Variants of a minibinder against bacterial beta-hydroxyacyl-ACP dehydratase

The starting design is a 63-residue minibinder that lays two helices and their connecting loop against strands and a loop of its target, a bacterial beta-hydroxyacyl-ACP dehydratase. All structures and binding outcomes described here are computed, not measured.

Target sequence: MVSKALVDLEKIDLNAEVVSKEEVLKLNAQRYEFEMIDKVVYLDLEESLAVGVKKHTDKEFWVRGHIPGRPIMPGVMMIETAAQLSSIVFHKKLETNGTKFFGFGGVNNVKFRGSLEPGSTFVMVVKAVKMRSILAVFEAQGYVDGKMVFEGEITGVII

Starting design: SNDAYLSPEAQALLRVLRARLRYLIRQFLRAIKEEGFDNDEEFNRRADAMEATVRKIEAVRAQ

Co-folded model of the target and the binder:
């Protein structure tokens, strides 16, 4: 059963830029091949909700090996993307300026409903359902071409 | 997070406090997996204990 959409993506301008790549790098520690967020296109701090995007290319580290002859993004990288976007929401909501590390504590209710191939843009939506200074719980939904391909629940712990 | 400038006693206390924090985090993650987060009182109780432990760690490191 597909969970109810966290946001109506038809109303989101995917060409917007609310948080630039430069700011993403200030907030998140991941670099290079692990930079899974190109920008945030929508941010609602009252609802602790964000929409982030990354355009994937045929140069991604996983293309050669996952799977030779049939490149598809590994499902675990969808989880990683959700965690990185959740971290951005956490840092913006609590005004940490990236000074604390949003550690990956756990996942629940993860479902992979489709795949992402090189050339596609991955659209991630996260919404905090609990947030404290030491921890947060986010619902996450990932989309390709308007179709949900990922959903799950991300728990982060601040370290 | 180089704590070498602190006294041996402060360093020993930090090891205990950090072990307590790891324990509290582990228990919290287990509870979320098994029971979810719908019980606000229990969620907040656990979060309060973790935050209090963090404050103690910060206080020791600031001396």
């Amino acid at each position: 059963m597909v969970s109810k959409a966290l946001v109506d993506l038809e109303k989101i301008d995917l060409n917007a830029e609310v948080v630039s790549k430069e700011e993403v790098l200030k907030l998140n520690a991941q670099r290079y091949e692990f930079e899974m967020i190109d920008k945030v296109v929508y941010l609602d701090l009252e609802e602790s909700l964000a929409v982030g995007v990354k355009k994937h290319t045929d140069k991604e580290f996983w293309v050669r090996g996952h799977i030779p002859g049939r490149p598809i993004m590994p499902g675990v990288m969808m989880i990683e993307t959700a965690a990185q976007l959740s971290s951005i929401v956490f840092h913006k909501k609590l005004e940490t300026n990236g000074t604390k590390f949003f550690g990956f504590g756990g996942v629940n209710n993860v479902k992979f409903r489709g795949s992402l191939e090189p050339g596609s843009t991955f659209v991630m939506v996260v919404k905090a359902v609990k947030m404290r200074s030491i921890l947060a719980v986010f619902e996450a939904q990932g989309y390709v071409d308007g179709k949900m391909v990922f959903e799950g629940e991300i728990t982060g712990v601040i370290i | 997070s180089n704590d070498a400038y602190l006294s041996p006693e402060a360093q020993a206390l930090l090891r205990v406090l950090r072990a307590r924090l790891r324990y509290l985090i582990r228990q919290f993650l287990r509870a979320i997996k098994e029971e979810g987060f719908d019980n606000d009182e229990e969620f907040n109780r656990r979060a309060d204990a973790m935050e209090a432990t963090v404050r103690k760690i910060e206080a020791v490191r600031a001396q």

On binder helix 1, I25 rests on target V157, F28 on target L135, and L29 on target G105 and T155. From the binder's loop, F37 reaches target V129, K130, V137 and E153. Helix 2 follows the target from K130 to L135, supplying nonpolar contacts through F43, A47 and M50. Its D40 pairs with target K130, while its N44, D48 and E51 converge on target R132. Each mutant is made from, and compared with, the current lead, which is initially the starting design.

1. With N to F at position 44, predicted binding comes out weaker than for the current lead. The asparagine on helix 2 forms a hydrogen bond with target R132, and a phenyl ring has no oxygen to accept that bond. Its loss is a plausible cause, although the mutant cannot be placed reliably on the target. N44 is retained.

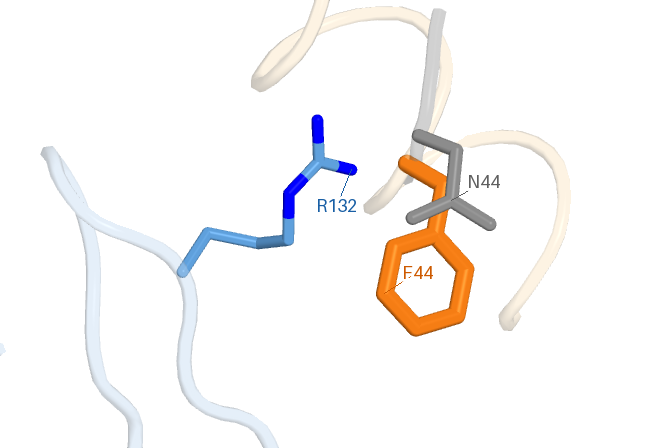
N to F at position 44 is shown beside target R132, with the old side chain in gray, the new one in orange and the target in blue. Only one of the repeated predictions is pictured each time, with dashes for its possible hydrogen bonds; the discussion ignores those that don't recur across predictions.

2. Assessed with E to Y at position 51 and E to N at position 58, the binder is predicted to fall far short of the current lead. Both sites lie on helix 2. E51 forms a salt bridge with target R132, hydrogen bonds to the backbone and side chain of target S133, and rests against target I134, whereas E58 only grazes target K100. The mutant's orientation is uncertain. Losing the E51 carboxylate seems the likelier cause, but the replacements are not tested separately, and neither is kept.

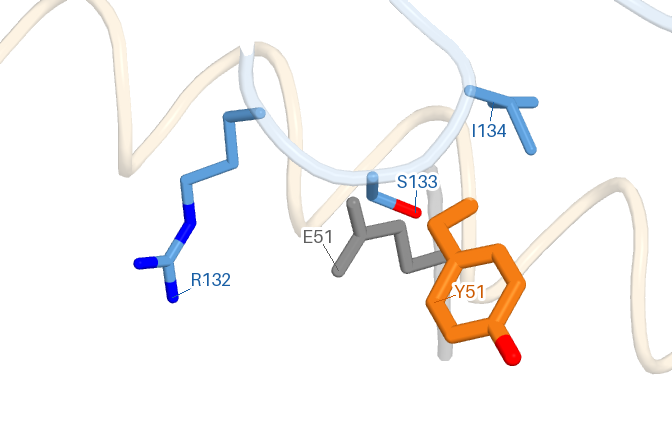
E to Y at position 51 is shown with target R132, S133 and I134.

3. If we introduce K to R at position 33, predicted binding holds about steady. Lysine and arginine at this helix 1 site both make only glancing contact with target N108. The replacement preserves a long, positive side chain at the margin of the interface, which probably explains the similar result. The current lead is unchanged.

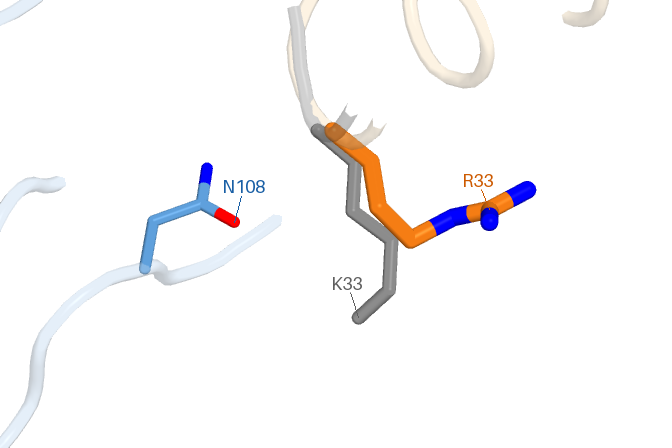
K to R at position 33 is shown with target N108.

4. With F to G at position 43 in place, the modelled binder appears to underperform the current lead. F43 projects from helix 2 onto target K130, R132 and L135, where the hydrocarbon stems of lysine and arginine can join leucine in a nonpolar surface. The mutant has no dependable binding geometry. Glycine presumably leaves that surface uncovered and may also loosen the helix, and it is not kept.

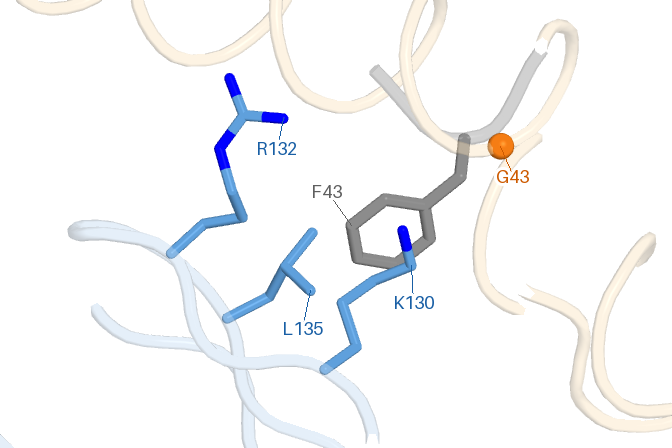
F to G at position 43 is shown with target K130, R132 and L135.

5. Within the binder, R to E at position 30 leaves predicted affinity for the target essentially unaltered. This helix 1 position makes no persistent contact with the target as either residue, which is probably why even a charge reversal is tolerated. The current lead keeps R30.

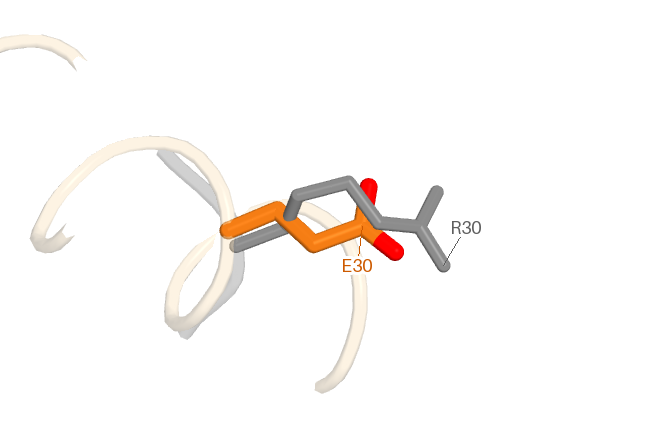
R to E at position 30 is shown, with no target residue near enough to be drawn.

6. F to V at position 43 is a predicted setback. Valine is nonpolar, but it is probably too short to span target K130, R132 and L135 as the ring does, and its branched shape is less suited to a helix. The mutant's contacts cannot be assigned with confidence, but the result suggests that hydrophobicity alone is insufficient here. F43 stays.

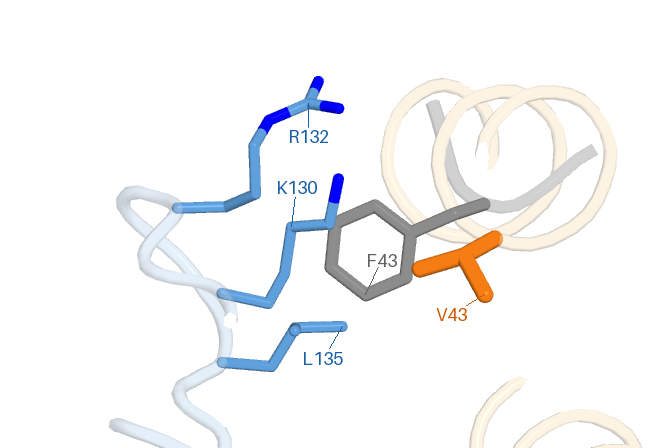
F to V at position 43 is shown with target K130, R132 and L135.

7. With D to E at position 40, computed binding comes out stronger than for the current lead. Both acids form a salt bridge from helix 2 to target K130, so the contacts alone do not explain the gain. The extra methylene of glutamate may let the charges meet more comfortably, and glutamate generally favors a helix more than aspartate does. This mutant becomes the current lead.

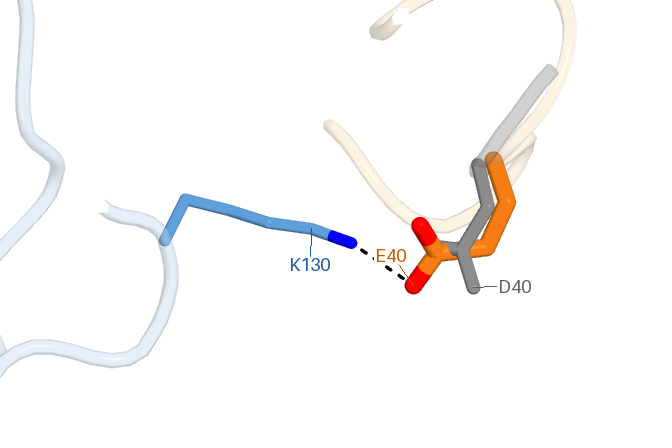
D to E at position 40 is shown with target K130.

8. Assessed with K to L at position 33, F to H at position 43 and E to S at position 51, the binder is expected to underperform the current lead by a wide margin. Binder K33 only brushes target N108, but F43 and E51 are closely engaged around target R132. No reliable arrangement emerges for the mutant. Histidine is more polar than phenylalanine, and serine lacks the charge and reach with which glutamate links target R132 and S133. Either could contribute, though the individual effects are unresolved. All three replacements are dropped.

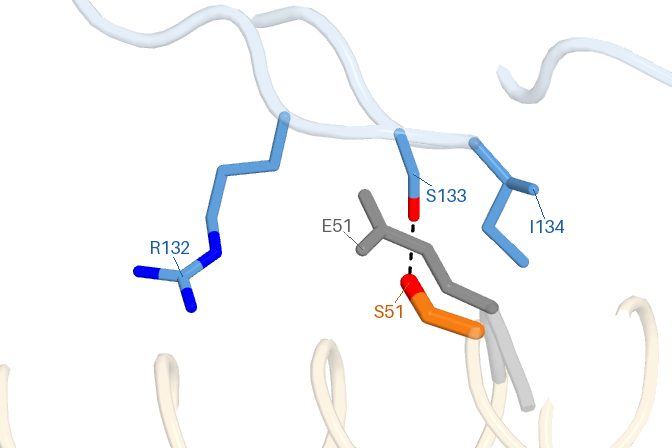
E to S at position 51 is shown with target R132, S133 and I134.

9. If we introduce F to Y at position 43, we see much looser predicted binding. Tyrosine lies against the same target residues as phenylalanine, K130, R132 and L135, so no lost contact accounts for the drop. Its hydroxyl may crowd the site or become buried without a hydrogen-bonding partner. The current lead keeps F43.

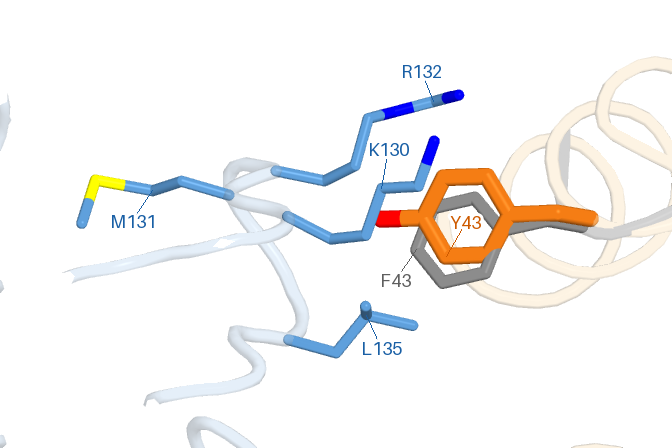
F to Y at position 43 is shown with target K130, M131, R132 and L135.

10. With M to L at position 50 in place, the modelled binder appears to match the current lead. Methionine on helix 2 sits against target I134 and L135, which the shorter leucine scarcely reaches. Elsewhere, binder I25 gains contact with target F104, and binder K33 settles against target N108. These gains may offset the looser fit at position 50. The replacement is not carried forward.

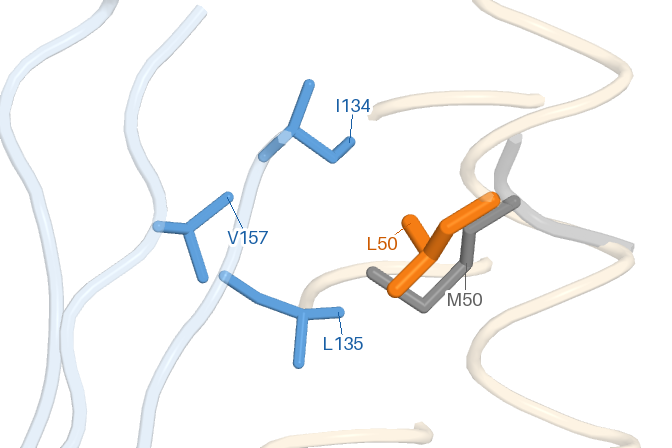
M to L at position 50 is shown with target I134, L135 and V157.

11. Within the binder, L to F at position 29 together with E to S at position 40 decreases predicted affinity. The ring on helix 1 keeps the leucine's contacts with target G105 and T155 and adds target V157. Serine makes a hydrogen bond to target K130 in place of the salt bridge, and binder F37 loses contact with that lysine. A poorer hold on K130 may outweigh the added packing, although the ring could also be unfavorable. Neither replacement is kept.

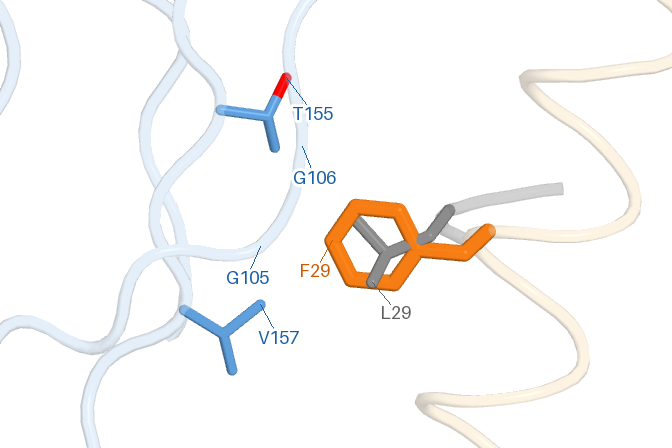
L to F at position 29 is shown with target G105, G106, T155 and V157.

12. F to L at position 28 combined with L to K at position 29 is computed to be a setback. L28 still meets target L135, but K29 only skims target G105 and loses target T155. Binder I32 now reaches that threonine and binder F43 reaches target V137, while binder F37 loses target V129 and K130. A charged side chain may fit poorly where L29 lay close against the strands, but the effect belongs to the pair, and both replacements are set aside.

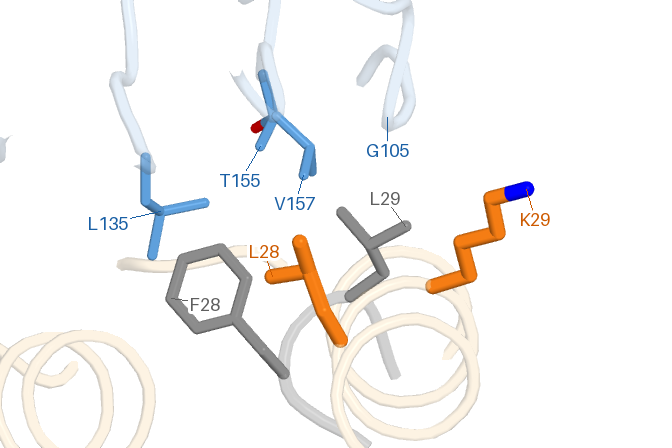
F to L at position 28 and L to K at position 29 are shown with target G105, L135, T155 and V157.

13. With E to W at position 40 and F to E at position 43, predicted binding comes out far weaker than for the current lead. The mutant gives up both the acid that pairs with target K130 and the ring that covers target K130, R132 and L135, and its placement is uncertain. Helix 2 still carries an acid and an aromatic residue at these sites, but they apparently cannot trade places. The current lead is unchanged.

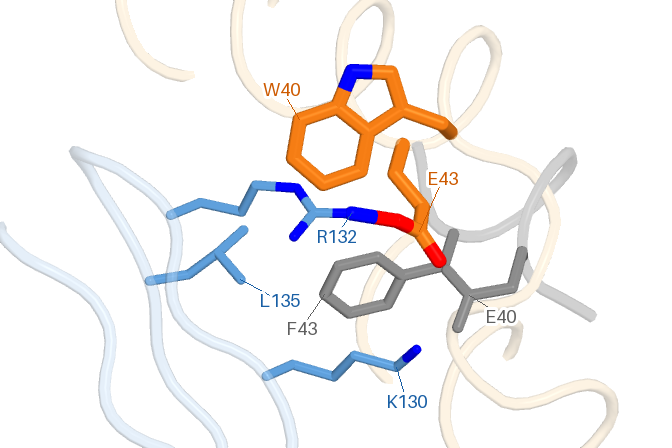
E to W at position 40 and F to E at position 43 are shown with target K130, R132 and L135.

14. Assessed with F to M at position 28 and V to S at position 54, the binder is predicted to outperform the current lead. F28 on helix 1 rests on target L135 and V54 on helix 2 rests on target I134, and both contacts become marginal in the mutant. Lighter contact does not itself explain a gain. Less bulky side chains may let the helices seat more easily, but neither replacement can be credited alone. Both join E40 in the current lead.

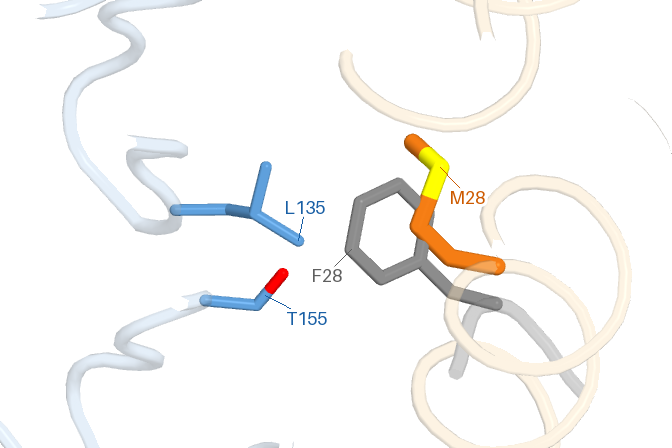
F to M at position 28 is shown with target L135 and T155.

15. If we introduce L to Y at position 21, M to L at position 28 and A to W at position 47, we see far looser computed binding. In the current lead, L21 on helix 1 contacts target I134, M28 lightly touches target L135, and A47 on helix 2 lies against target R132. The mutant adopts no trustworthy position. Tryptophan may crowd R132 away from its polar partners, and tyrosine may fit poorly beside I134, but the causes cannot be separated. None of these replacements is kept.

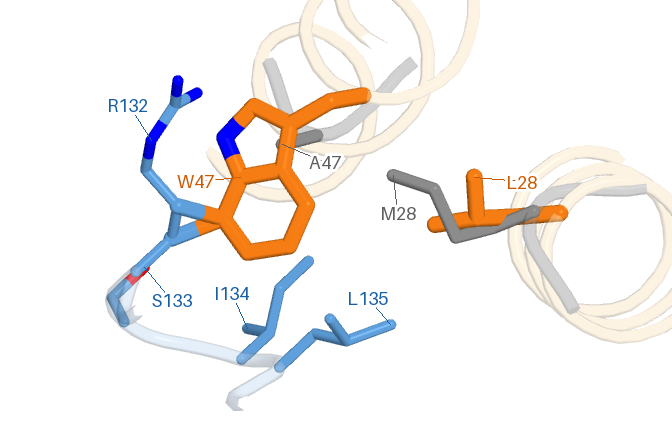
A to W at position 47 and M to L at position 28 are shown with target R132, S133, I134 and L135.

16. The combination of I to T at position 25, F to V at position 37 and E to D at position 58 is a predicted improvement. Threonine, branched like isoleucine, preserves the helix 1 contact with target V157. In the loop, valine keeps target K130 but gives up target V129, V137 and E153. Binder E58 forms a salt bridge with target K100 in the current lead, whereas D58 has no lasting target partner, and binder M50 also loses target L135. These losses do not explain the gain, and no replacement is isolated. All three are carried forward.

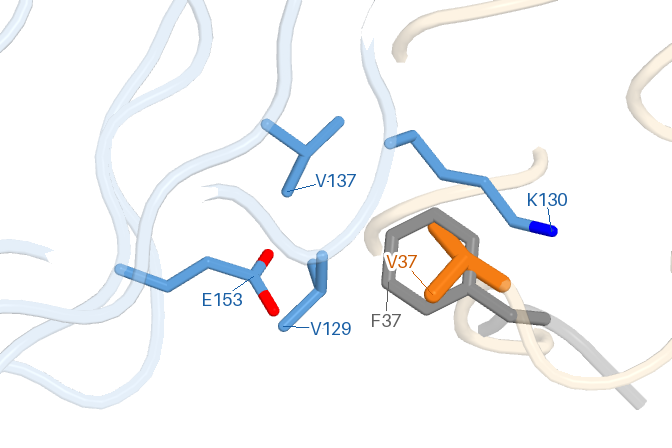
F to V at position 37 is shown with target V129, K130, V137 and E153.

Mutant 16 is the best design overall, with a confidently modelled interface and predicted binding far stronger than that of the starting design. It carries I to T at position 25, F to M at position 28, F to V at position 37, D to E at position 40, V to S at position 54 and E to D at position 58.

Final design: SNDAYLSPEAQALLRVLRARLRYLTRQMLRAIKEEGVDNEEEFNRRADAMEATSRKIDAVRAQ

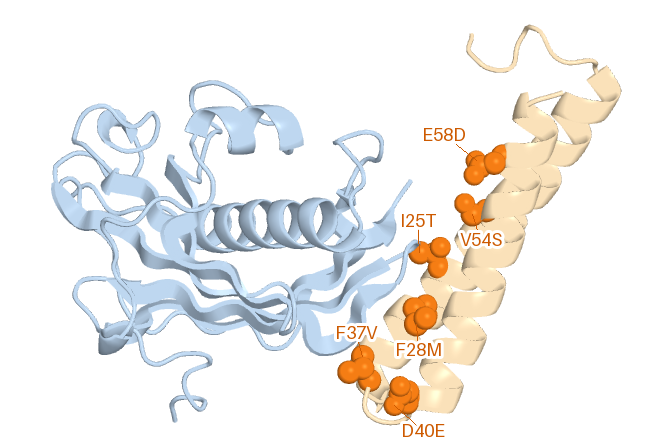
The final complex is shown with the target in pale blue, the binder in pale orange and the side chains that differ from the starting design as orange spheres.

The predictions favor a binder whose helix 2 closely complements the target from K130 to L135. Binder N44, D48 and E51 surround target R132 with a hydrogen bond and salt bridges, and E51 also holds target S133. Beside them, the small A47 fits against the arginine and M50 covers target I134. Position 43 favors phenylalanine over glycine, valine and especially tyrosine. Position 40 favors glutamate over aspartate, although its salt bridge to target K130 is not among the final design's contacts.

On helix 1, the favored design keeps nonpolar L29 against target G105 and T155. It also uses less bulky residues in two groups, M28 with S54 and T25 with V37 and D58, each supported only as a combination, so more contact does not necessarily mean stronger predicted binding. Binder positions 30, 33 and 50 tolerate the single replacements tried. The predictions disfavor replacing F43 or putting phenylalanine in place of N44. With less certainty about the individual cause, they also disfavor combinations that remove the acid at position 40 or 51, put a charge at position 29, or add bulk at positions 21 and 47.